Mutating an antibody against papillomavirus E6

An arginine stands out at this site on protein E6 of human papillomavirus type 60. It sits in a loop near a cluster of aromatic side chains, offering a binder both a charged tip and a long stem to pack against.

Target sequence: MQMEEDRFPTTVADYCSEFDIPLKDLKLKCVFCRFYLTEQQLAAFYIKNLKLVWKNRYCFACCTPCLRLTAKFEAENYFQCMCKGEVLEVLTRIPLSSLSVRCFDCLTLLSFAEKIDCIISGQNFYLVRGRWRSYCRNCIEK

Starting antibody variable domains: VH: QVQLVQSGAEVKKPGASVKVSCKAFGYTFIYSNIHWVRQAPGQGLEWVGWIKLRSGKPRYAQKFQGRVTMTRDTSISTAYMELSRLRSDDTAVYYCARTGPPQPFAGFSWGQGTMVTVSS VL: DIQMTQSPSSVSASVGDRVTIACQASQYIYDYLNWYQQRPGKAPQLLIYKEDPDKSGVPSRFSGSGSGTDFTLTINSLQPEDFATYYCQQLNLRSSTFGGGTKLEIK

This is the structural model for those sequences.
Amino acid sequence: MQMEEDRFPTTVADYCSEFDIPLKDLKLKCVFCRFYLTEQQLAAFYIKNLKLVWKNRYCFACCTPCLRLTAKFEAENYFQCMCKGEVLEVLTRIPLSSLSVRCFDCLTLLSFAEKIDCIISGQNFYLVRGRWRSYCRNCIEK
Amino acid sequence: QVQLVQSGAEVKKPGASVKVSCKAFGYTFIYSNIHWVRQAPGQGLEWVGWIKLRSGKPRYAQKFQGRVTMTRDTSISTAYMELSRLRSDDTAVYYCARTGPPQPFAGFSWGQGTMVTVSS
Amino acid sequence: DIQMTQSPSSVSASVGDRVTIACQASQYIYDYLNWYQQRPGKAPQLLIYKEDPDKSGVPSRFSGSGSGTDFTLTINSLQPEDFATYYCQQLNLRSSTFGGGTKLEIK
């Protein structure tokens, strides 16, 4: 069965590998505002390991401003619960080092060190749309 | 926009070979995939194969494996399809078509076609 | 290779009619299917839906549906320019295959 080989790439890394194009030459539009992402915005989308959006076989990413708006709308509409980081491993049954946590504001994936920073600083961990959020180092220092 | 310009019509005898060219413009040529499709008179479309222009790596439809060779010359933005051991049922219009970034599955952008006639 | 079975091979219809063309894949192809219109003596033309950010959309009377193995193209209220041959195409990362075509003729 060739189903995996025939599927649309879902990350920028897979897209670039499949279509033999370097990231610096790739131009994609934002799914929301329909403007082309800048090189910096596309690199940010890539680093965050976010999924590409395929609409009717047309490929889109998400620019940084629209991504922040999306994070805000999800938090406002799909908030489920919150807890302190000290109980997070017990609640999820997942070691903190393995638990995927994204920034509440910018959706950047938190490193293990950033997760520890959130615990030490007393930040809440929020469950939004089935995924955990707290704050990355850039956003935690407000 | 993408524009594909193909070489002119060819008349060949059975057993000969033909090489059709396709010059491409638009979104950087090297990142394109060039497909070849043929259409016999009064018949449907038949995919022959494709070549990834950056790597030069082709893929051929099983029916044409062993008779077709697809190549490219990046210095002149041109792809080639060569079909050997021609038969009368190879008489067809041969189209090149482009896919690739940024929207690789949006469908083909077609060349004008090249008539290849195989007759004794 | 994936095989595409297209039906009917021809259909006669009048301006204003509704026509449905079917295409069936020999394997599951998700929604990796394109439709082309071909007029005599011309290269095929892609029927592009309005989700294309860089191109104008197809007239609203054209609609495609289906996924997996069974797909349809519907033309609502035929216009004189719609009388042509239509092809479905499977296009994935490794290959492409076309259906046998449907000739749409004026009644």
């Amino acid at each position: 069965m060739q189903m995996e080989e025939d599927r649309f790439p879902t990350t920028v890394a897979d897209y670039c590998s499949e279509f033999d194009i370097p990231l610096k030459d790739l131009k994609l539009k934002c799914v929301f505002c329909r403007f082309y992402l800048t090189e910096q915005q596309l690199a940010a989308f890539y680093i965050k390991n976010l999924k590409l959006v395929w609409k009717n076989r047309y490929c889109f990413a998400c620019c940084t401003p629209c991504l922040r708006l999306t994070a805000k709308f999800e938090a406002e509409n799909y908030f489920q619960c919150m807890c302190k980081g000290e109980v997070l491993e017990v609640l999820t049954r997942i070691p903190l080092s393995s638990l995927s946590v994204r920034c509440f504001d910018c959706l950047t994936l938190l490193s293990f060190a950033e997760k520890i920073d959130c615990i030490i600083s007393g930040q809440n961990f929020y469950l939004v749309r089935g995924r955990w959020r707290s704050y990355c180092r850039n956003c935690i220092e407000k | 926009q993408v524009q594909l310009v193909q070489s002119g019509a060819e008349v060949k005898k059975p057993g000969a070979s033909v090489k059709v060219s396709c010059k491409a413009f638009g979104y950087t040529f090297i990142y394109s995939n060039i497909h070849w499709v043929r259409q016999a008179p009064g018949q449907g479309l038949e995919w022959v194969g494709w070549i990834k222009l950056r790597s030069g790596k082709p893929r051929y439809a099983q029916k044409f494996q062993g008779r077709v060779t697809m190549t490219r010359d990046t210095s002149i933005s041109t792809a080639y399809m060569e079909l050997s051991r021609l038969r009368s049922d190879d008489t067809a219009v041969y189209y090149c078509a482009r896919t690739g970034p940024p929207q690789p599955f949006a469908g083909f952008s077609w060349g004008q076609g090249t008539m290849v006639t195989v007759s004794s | 290779d994936i095989q595409m079975t297209q039906s009917p091979s021809s259909v006669s219809a009048s301006v204003g009619d509704r026509v449905t063309i079917a295409c069936q894949a020999s394997q599951y192809i998700y929604d990796y299917l394109n439709w082309y219109q071909q007029r005599p003596g011309k290269a095929p033309q892609l029927l592009i839906y309005k989700e294309d950010p860089d191109k104008s959309g197809v007239p609203s009377r054209f609609s495609g549906s289906g996924s997996g193995t069974d797909f349809t193209l519907t033309i609502n209220s035929l216009q004189p320019e719609d009388f042509a041959t239509y092809y479905c195409q499977q296009l994935n990362l490794r290959s492409s295959t076309f259906g046998g075509g449907t000739k749409l003729e004026i009644k």

Every structure and effect described here was predicted, and none was measured. Antibody residues carry H: for the heavy chain or L: for the light chain, target residues have no prefix, and numbering is sequential along each chain.

At the start, CDR-H3 lay against F8, Y15, F19 and W54. CDR-L1 hydrogen-bonded to the arginine, R57, while CDR-H2 and CDR-L3 faced acidic residues.

The first mutant combined H:Y27Q, at a CDR-H1 position with no lasting target contact, and L:L93K, at a CDR-L3 leucine lying against D6, E18 and F19. The pair was expected to enhance affinity and was kept. The glutamine made no contact, but the lysine hydrogen-bonded to the backbone of E5 and R7. An amine probably suited these acidic surroundings better than leucine, although neither mutation was tested alone.

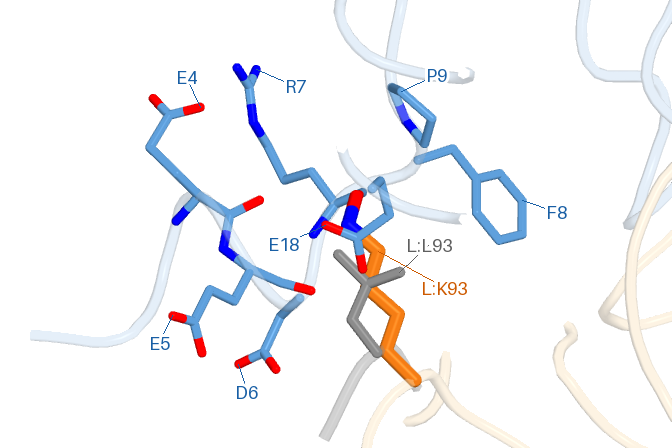
L:L93K near E5, D6, R7 and E18, with the old side chain gray, the new one orange and target residues blue. Each close-up shows one of several predicted models, with close polar atoms joined by dashes; the text counts only contacts that most of the models share.

Next came L:Y32M and L:L33V in CDR-L1, where the tyrosine touched F8 and the leucine's backbone bonded to R57. Together they were expected to enhance affinity, and both were carried forward. Methionine lay against N56 and R57 and took over the backbone bond, leaving valine out of contact. The loop may have settled better around R57.

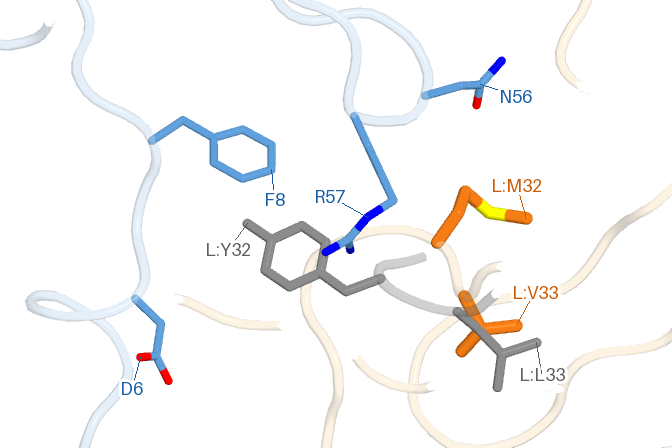
L:Y32M and L:L33V with D6, F8, N56 and R57.

L:P53E replaced a CDR-L2 proline resting on K29, and L:L91D a CDR-L3 leucine whose backbone bonded to R57. This mutant was expected to reduce affinity and was dropped. Neither acid engaged the target, so two contacts had apparently been traded for charges with no partner across the interface.

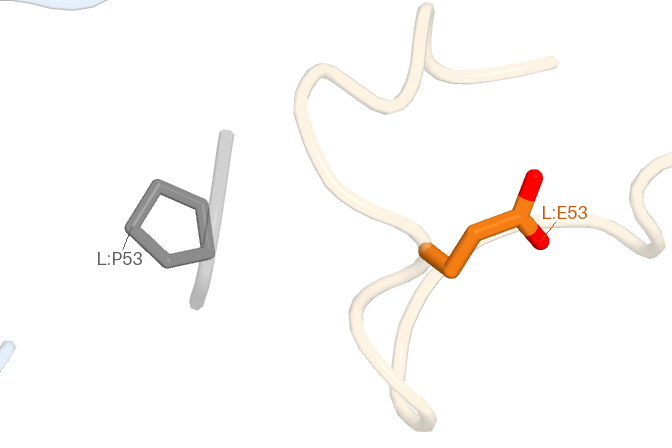
L:P53E, with the old binder laid onto the new pose and no target residue close enough to draw.

L:Q27S changed a CDR-L1 glutamine that grazed Q2, while L:D52L changed a CDR-L2 aspartate that touched and hydrogen-bonded to Y58. Little change in affinity was expected, and neither was kept. Serine made no contact, and leucine still lay on Y58, where nonpolar packing perhaps offset the missing bond.

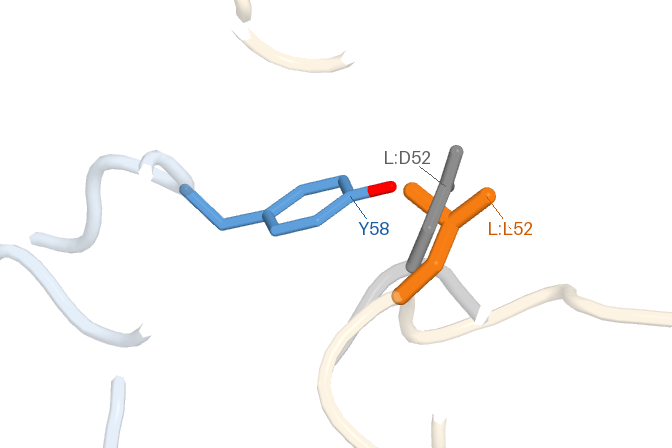
L:D52L beside Y58.

L:M32S shortened the methionine lying against N56 and R57. Predicted affinity held steady, and methionine stayed. Serine retained the packing and backbone bond with R57, suggesting that a long side chain was unnecessary here.

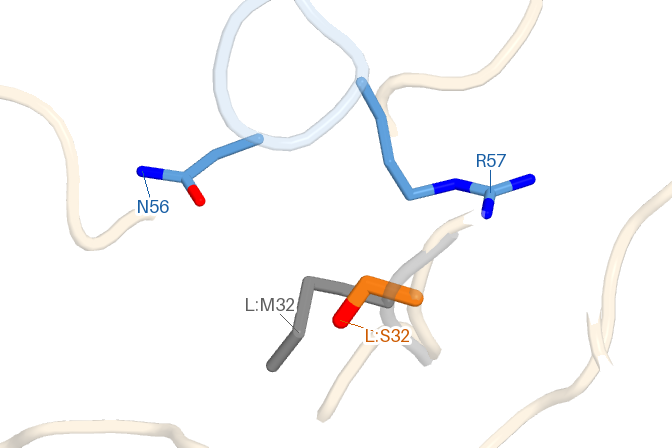
L:M32S with N56 and R57.

H:T99W enlarged a CDR-H3 residue with no steady contact, and L:K93L removed the lysine that bonded to the E5 and R7 backbone and paired with E18. A large reduction in affinity was expected, so both were discarded. Tryptophan and leucine each packed against F8 and F19, while H:F105 lost F19 and H:P104 lost W54. Crowding of the aromatic cluster, loss of the lysine's bonds, or both could have been responsible.

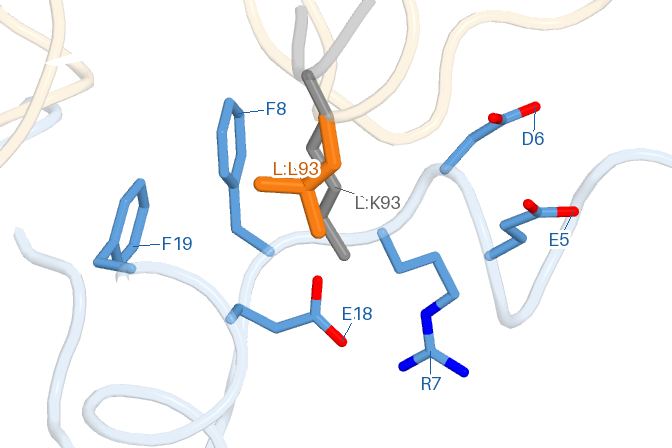
L:K93L among E5, D6, R7, F8, E18 and F19.

L:P53Q altered only the proline on K29. It was expected to leave affinity about the same and was not adopted. Glutamine made no lasting contact, so the proline's packing seemed dispensable. The earlier loss with L:P53E and L:L91D more likely arose from added charge or the change at L:91.

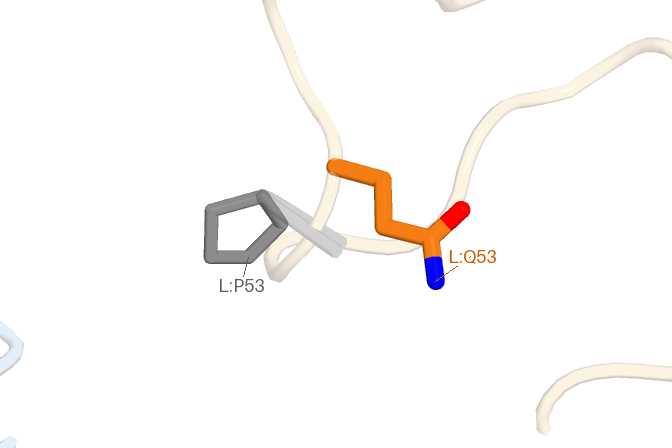
L:P53Q, with the old binder overlaid on the new pose and no target residue within drawing range.

In CDR-H2, H:R54N replaced an arginine that held D20 through packing, a backbone hydrogen bond and a salt bridge. The mutation was expected to reduce affinity, and arginine remained. Asparagine managed only a hydrogen bond to D20, probably lacking the reach and charge to do more.

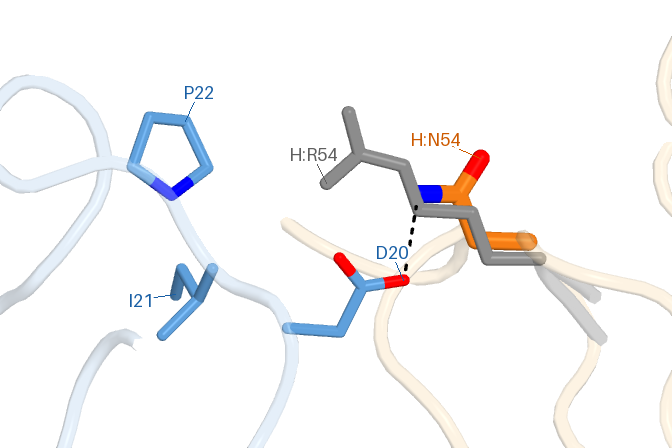
H:R54N near D20, I21 and P22.

H:F105V shrank the CDR-H3 phenylalanine set among F8, F19, W54 and R57, and L:R94Y replaced a CDR-L3 arginine paired with D6. Expected affinity fell sharply, and the mutant was rejected. Valine did not reach W54, tyrosine found no steady partner, and H:Q103 lost C59. A poorly filled aromatic cluster was a plausible cause, though the salt bridge vanished too.

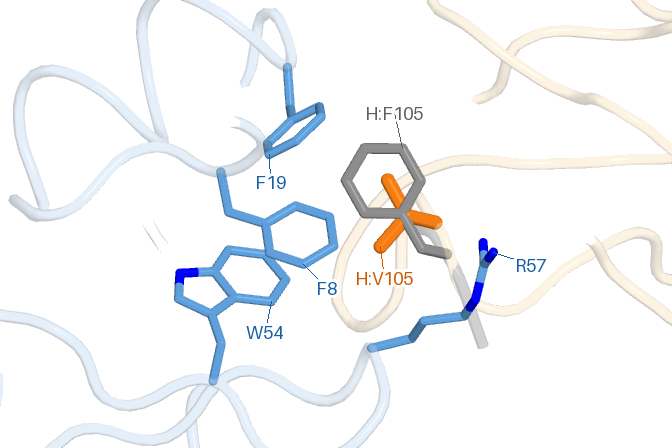
H:F105V with F8, F19, W54 and R57.

L:D31N neutralized a CDR-L1 aspartate that touched F8 and R57. With no appreciable change in affinity expected, the best design so far stood. Asparagine bonded to R57 through its backbone while H:F105 lost such a bond, possibly an even exchange.

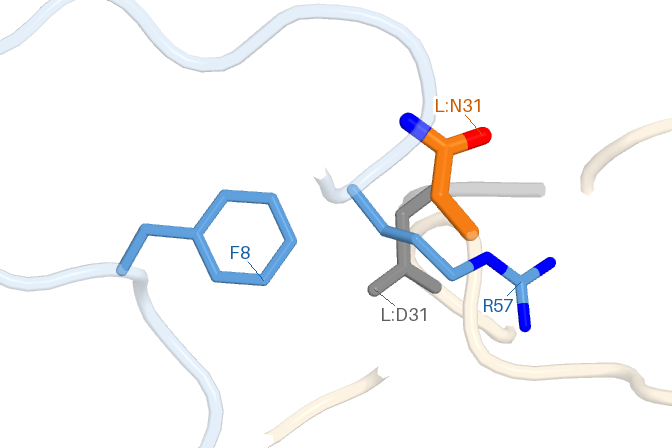
L:D31N beside F8 and R57.

H:P102Y replaced a CDR-H3 proline whose backbone bonded to Y15, and L:M32N replaced the methionine on N56 and R57. The combination was expected to reduce affinity greatly and was set aside. Tyrosine kept the Y15 bond and reached D25, L26 and K27, while asparagine shifted to D6 and F8. However, neighboring CDR-H3 residues lost packing on Y15, F19 and C59. The proline may have held that loop in shape, but its effect could not be separated from the light-chain mutation.

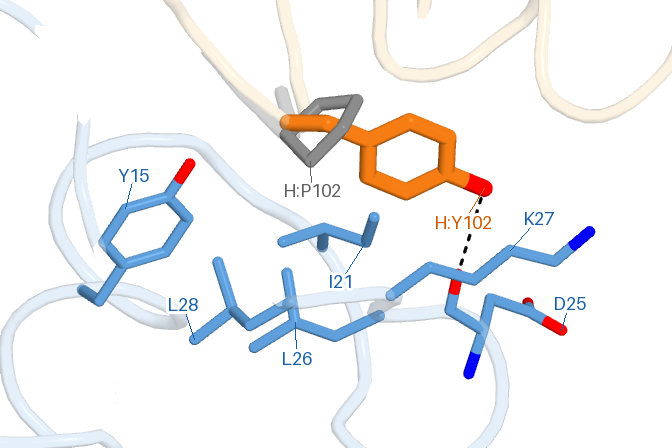
H:P102Y with Y15, D25, L26 and K27.

H:Q103V changed a CDR-H3 glutamine that lay on Y58 and C59 and bonded to the C59 backbone, while L:R94L removed the arginine paired with D6. Affinity was expected to drop steeply, and neither was retained. Valine touched only Y58, leucine merely brushed M1 and E5, and CDR-H3 lost contacts with Y15 and F19. Both nonpolar replacements gave up polar anchors, which may have loosened the loops.

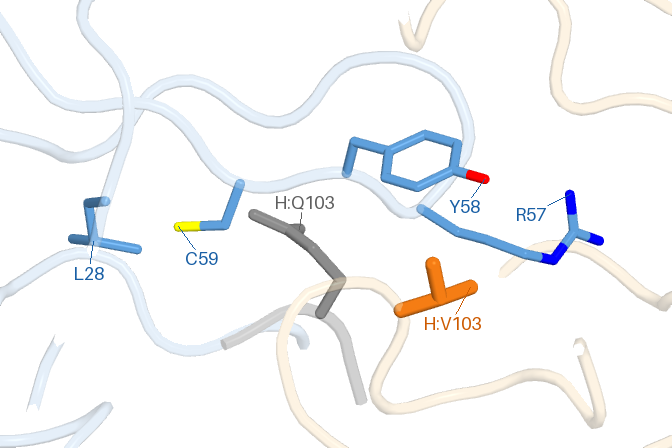
H:Q103V near L28, R57, Y58 and C59.

H:N33R lengthened a CDR-H1 residue that had no stable contact with the target. It was expected to enhance affinity and joined the best design so far. Arginine formed a salt bridge with E18, bonded to its backbone and lay against F19, while the D20 salt bridge passed from H:R54 to H:K52. A long, positive side chain seemed to span a gap that asparagine could not.

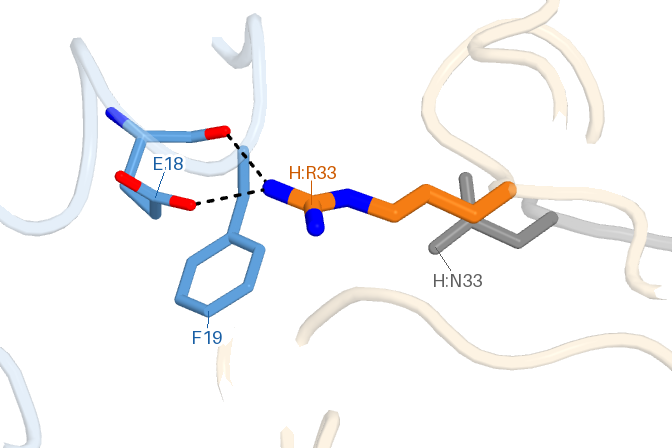
H:N33R with E18 and F19.

H:Q103W put a bulky ring in place of the glutamine on Y58 and C59. Reduced affinity was expected, so glutamine stayed. Tryptophan touched K29, Y58 and C59 but, like valine, lacked the bond to the C59 backbone, and H:K52 lost D20. Extra packing apparently could not replace these polar contacts.

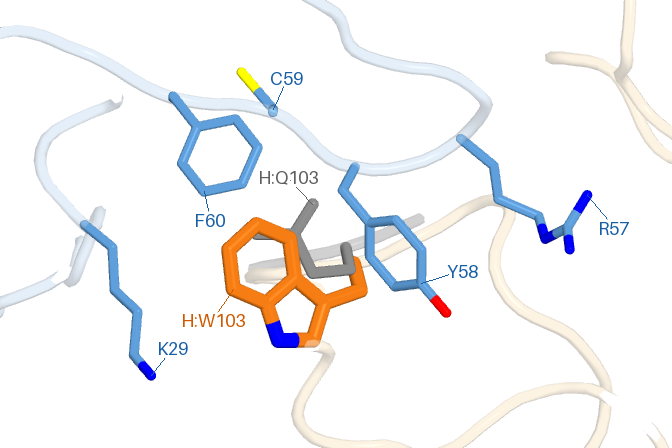
H:Q103W among K29, Y58, C59 and F60.

L:M32E placed an acid where methionine now touched only N56. Affinity was expected to stay much the same, and the mutation was not kept. Glutamate retained N56 and added a salt bridge to R57. The contacts did not explain why this brought no gain.

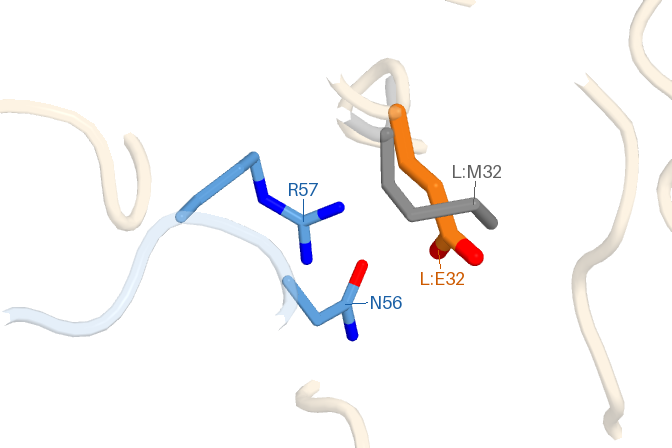
L:M32E beside N56 and R57.

L:R94Y, on its own, replaced an arginine that by now only grazed D6. Expected affinity was essentially unchanged, and arginine was retained. Tyrosine lay against D6 and bonded to its backbone. This tolerance pointed to H:F105V as the likelier cause of the earlier sharp loss, although the surrounding design had since changed.

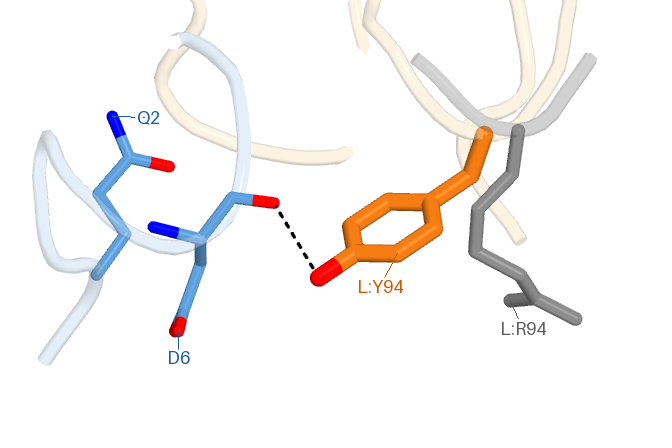
L:R94Y with Q2 and D6.

The best design overall carried H:Y27Q, H:N33R, L:Y32M, L:L33V and L:L93K. It was expected to enhance affinity greatly over the start, and its interface was modelled with moderate confidence.

Final sequence: VH: QVQLVQSGAEVKKPGASVKVSCKAFGQTFIYSRIHWVRQAPGQGLEWVGWIKLRSGKPRYAQKFQGRVTMTRDTSISTAYMELSRLRSDDTAVYYCARTGPPQPFAGFSWGQGTMVTVSS VL: DIQMTQSPSSVSASVGDRVTIACQASQYIYDMVNWYQQRPGKAPQLLIYKEDPDKSGVPSRFSGSGSGTDFTLTINSLQPEDFATYYCQQLNKRSSTFGGGTKLEIK

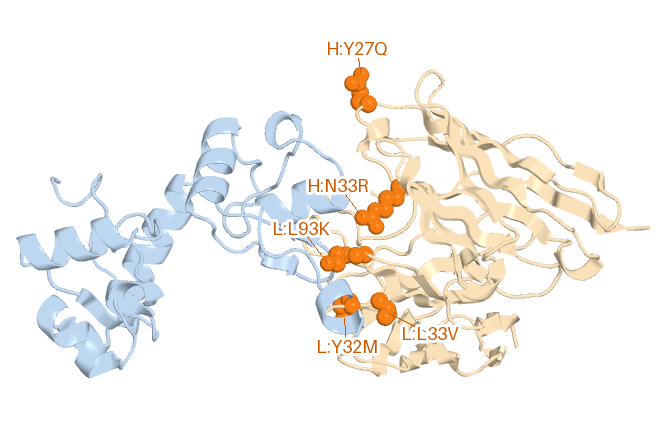
The whole final complex, with the target pale blue, the binder pale orange and side chains that differ from the start as orange spheres.

Against this target, the predictions favored an intact CDR-H3, with prolines at H:101, H:102 and H:104 and phenylalanine at H:105 over the aromatic cluster, and glutamine at H:103 bonding to the C59 backbone. They also favored long, positive side chains toward the acidic residues: arginine at H:33 for E18, arginine at H:54 for D20, and probably lysine at L:93 near E5 and E18. Beside N56 and R57, L:32 accepted methionine, serine or glutamate about equally.

The predictions argued against shortening H:R54 or exchanging the hydrogen bond at H:103 for bulk. On the less certain evidence of paired mutations, they also disfavored crowding the cluster from H:99, replacing H:P102, shrinking H:F105, and placing acids at L:53 and L:91 together.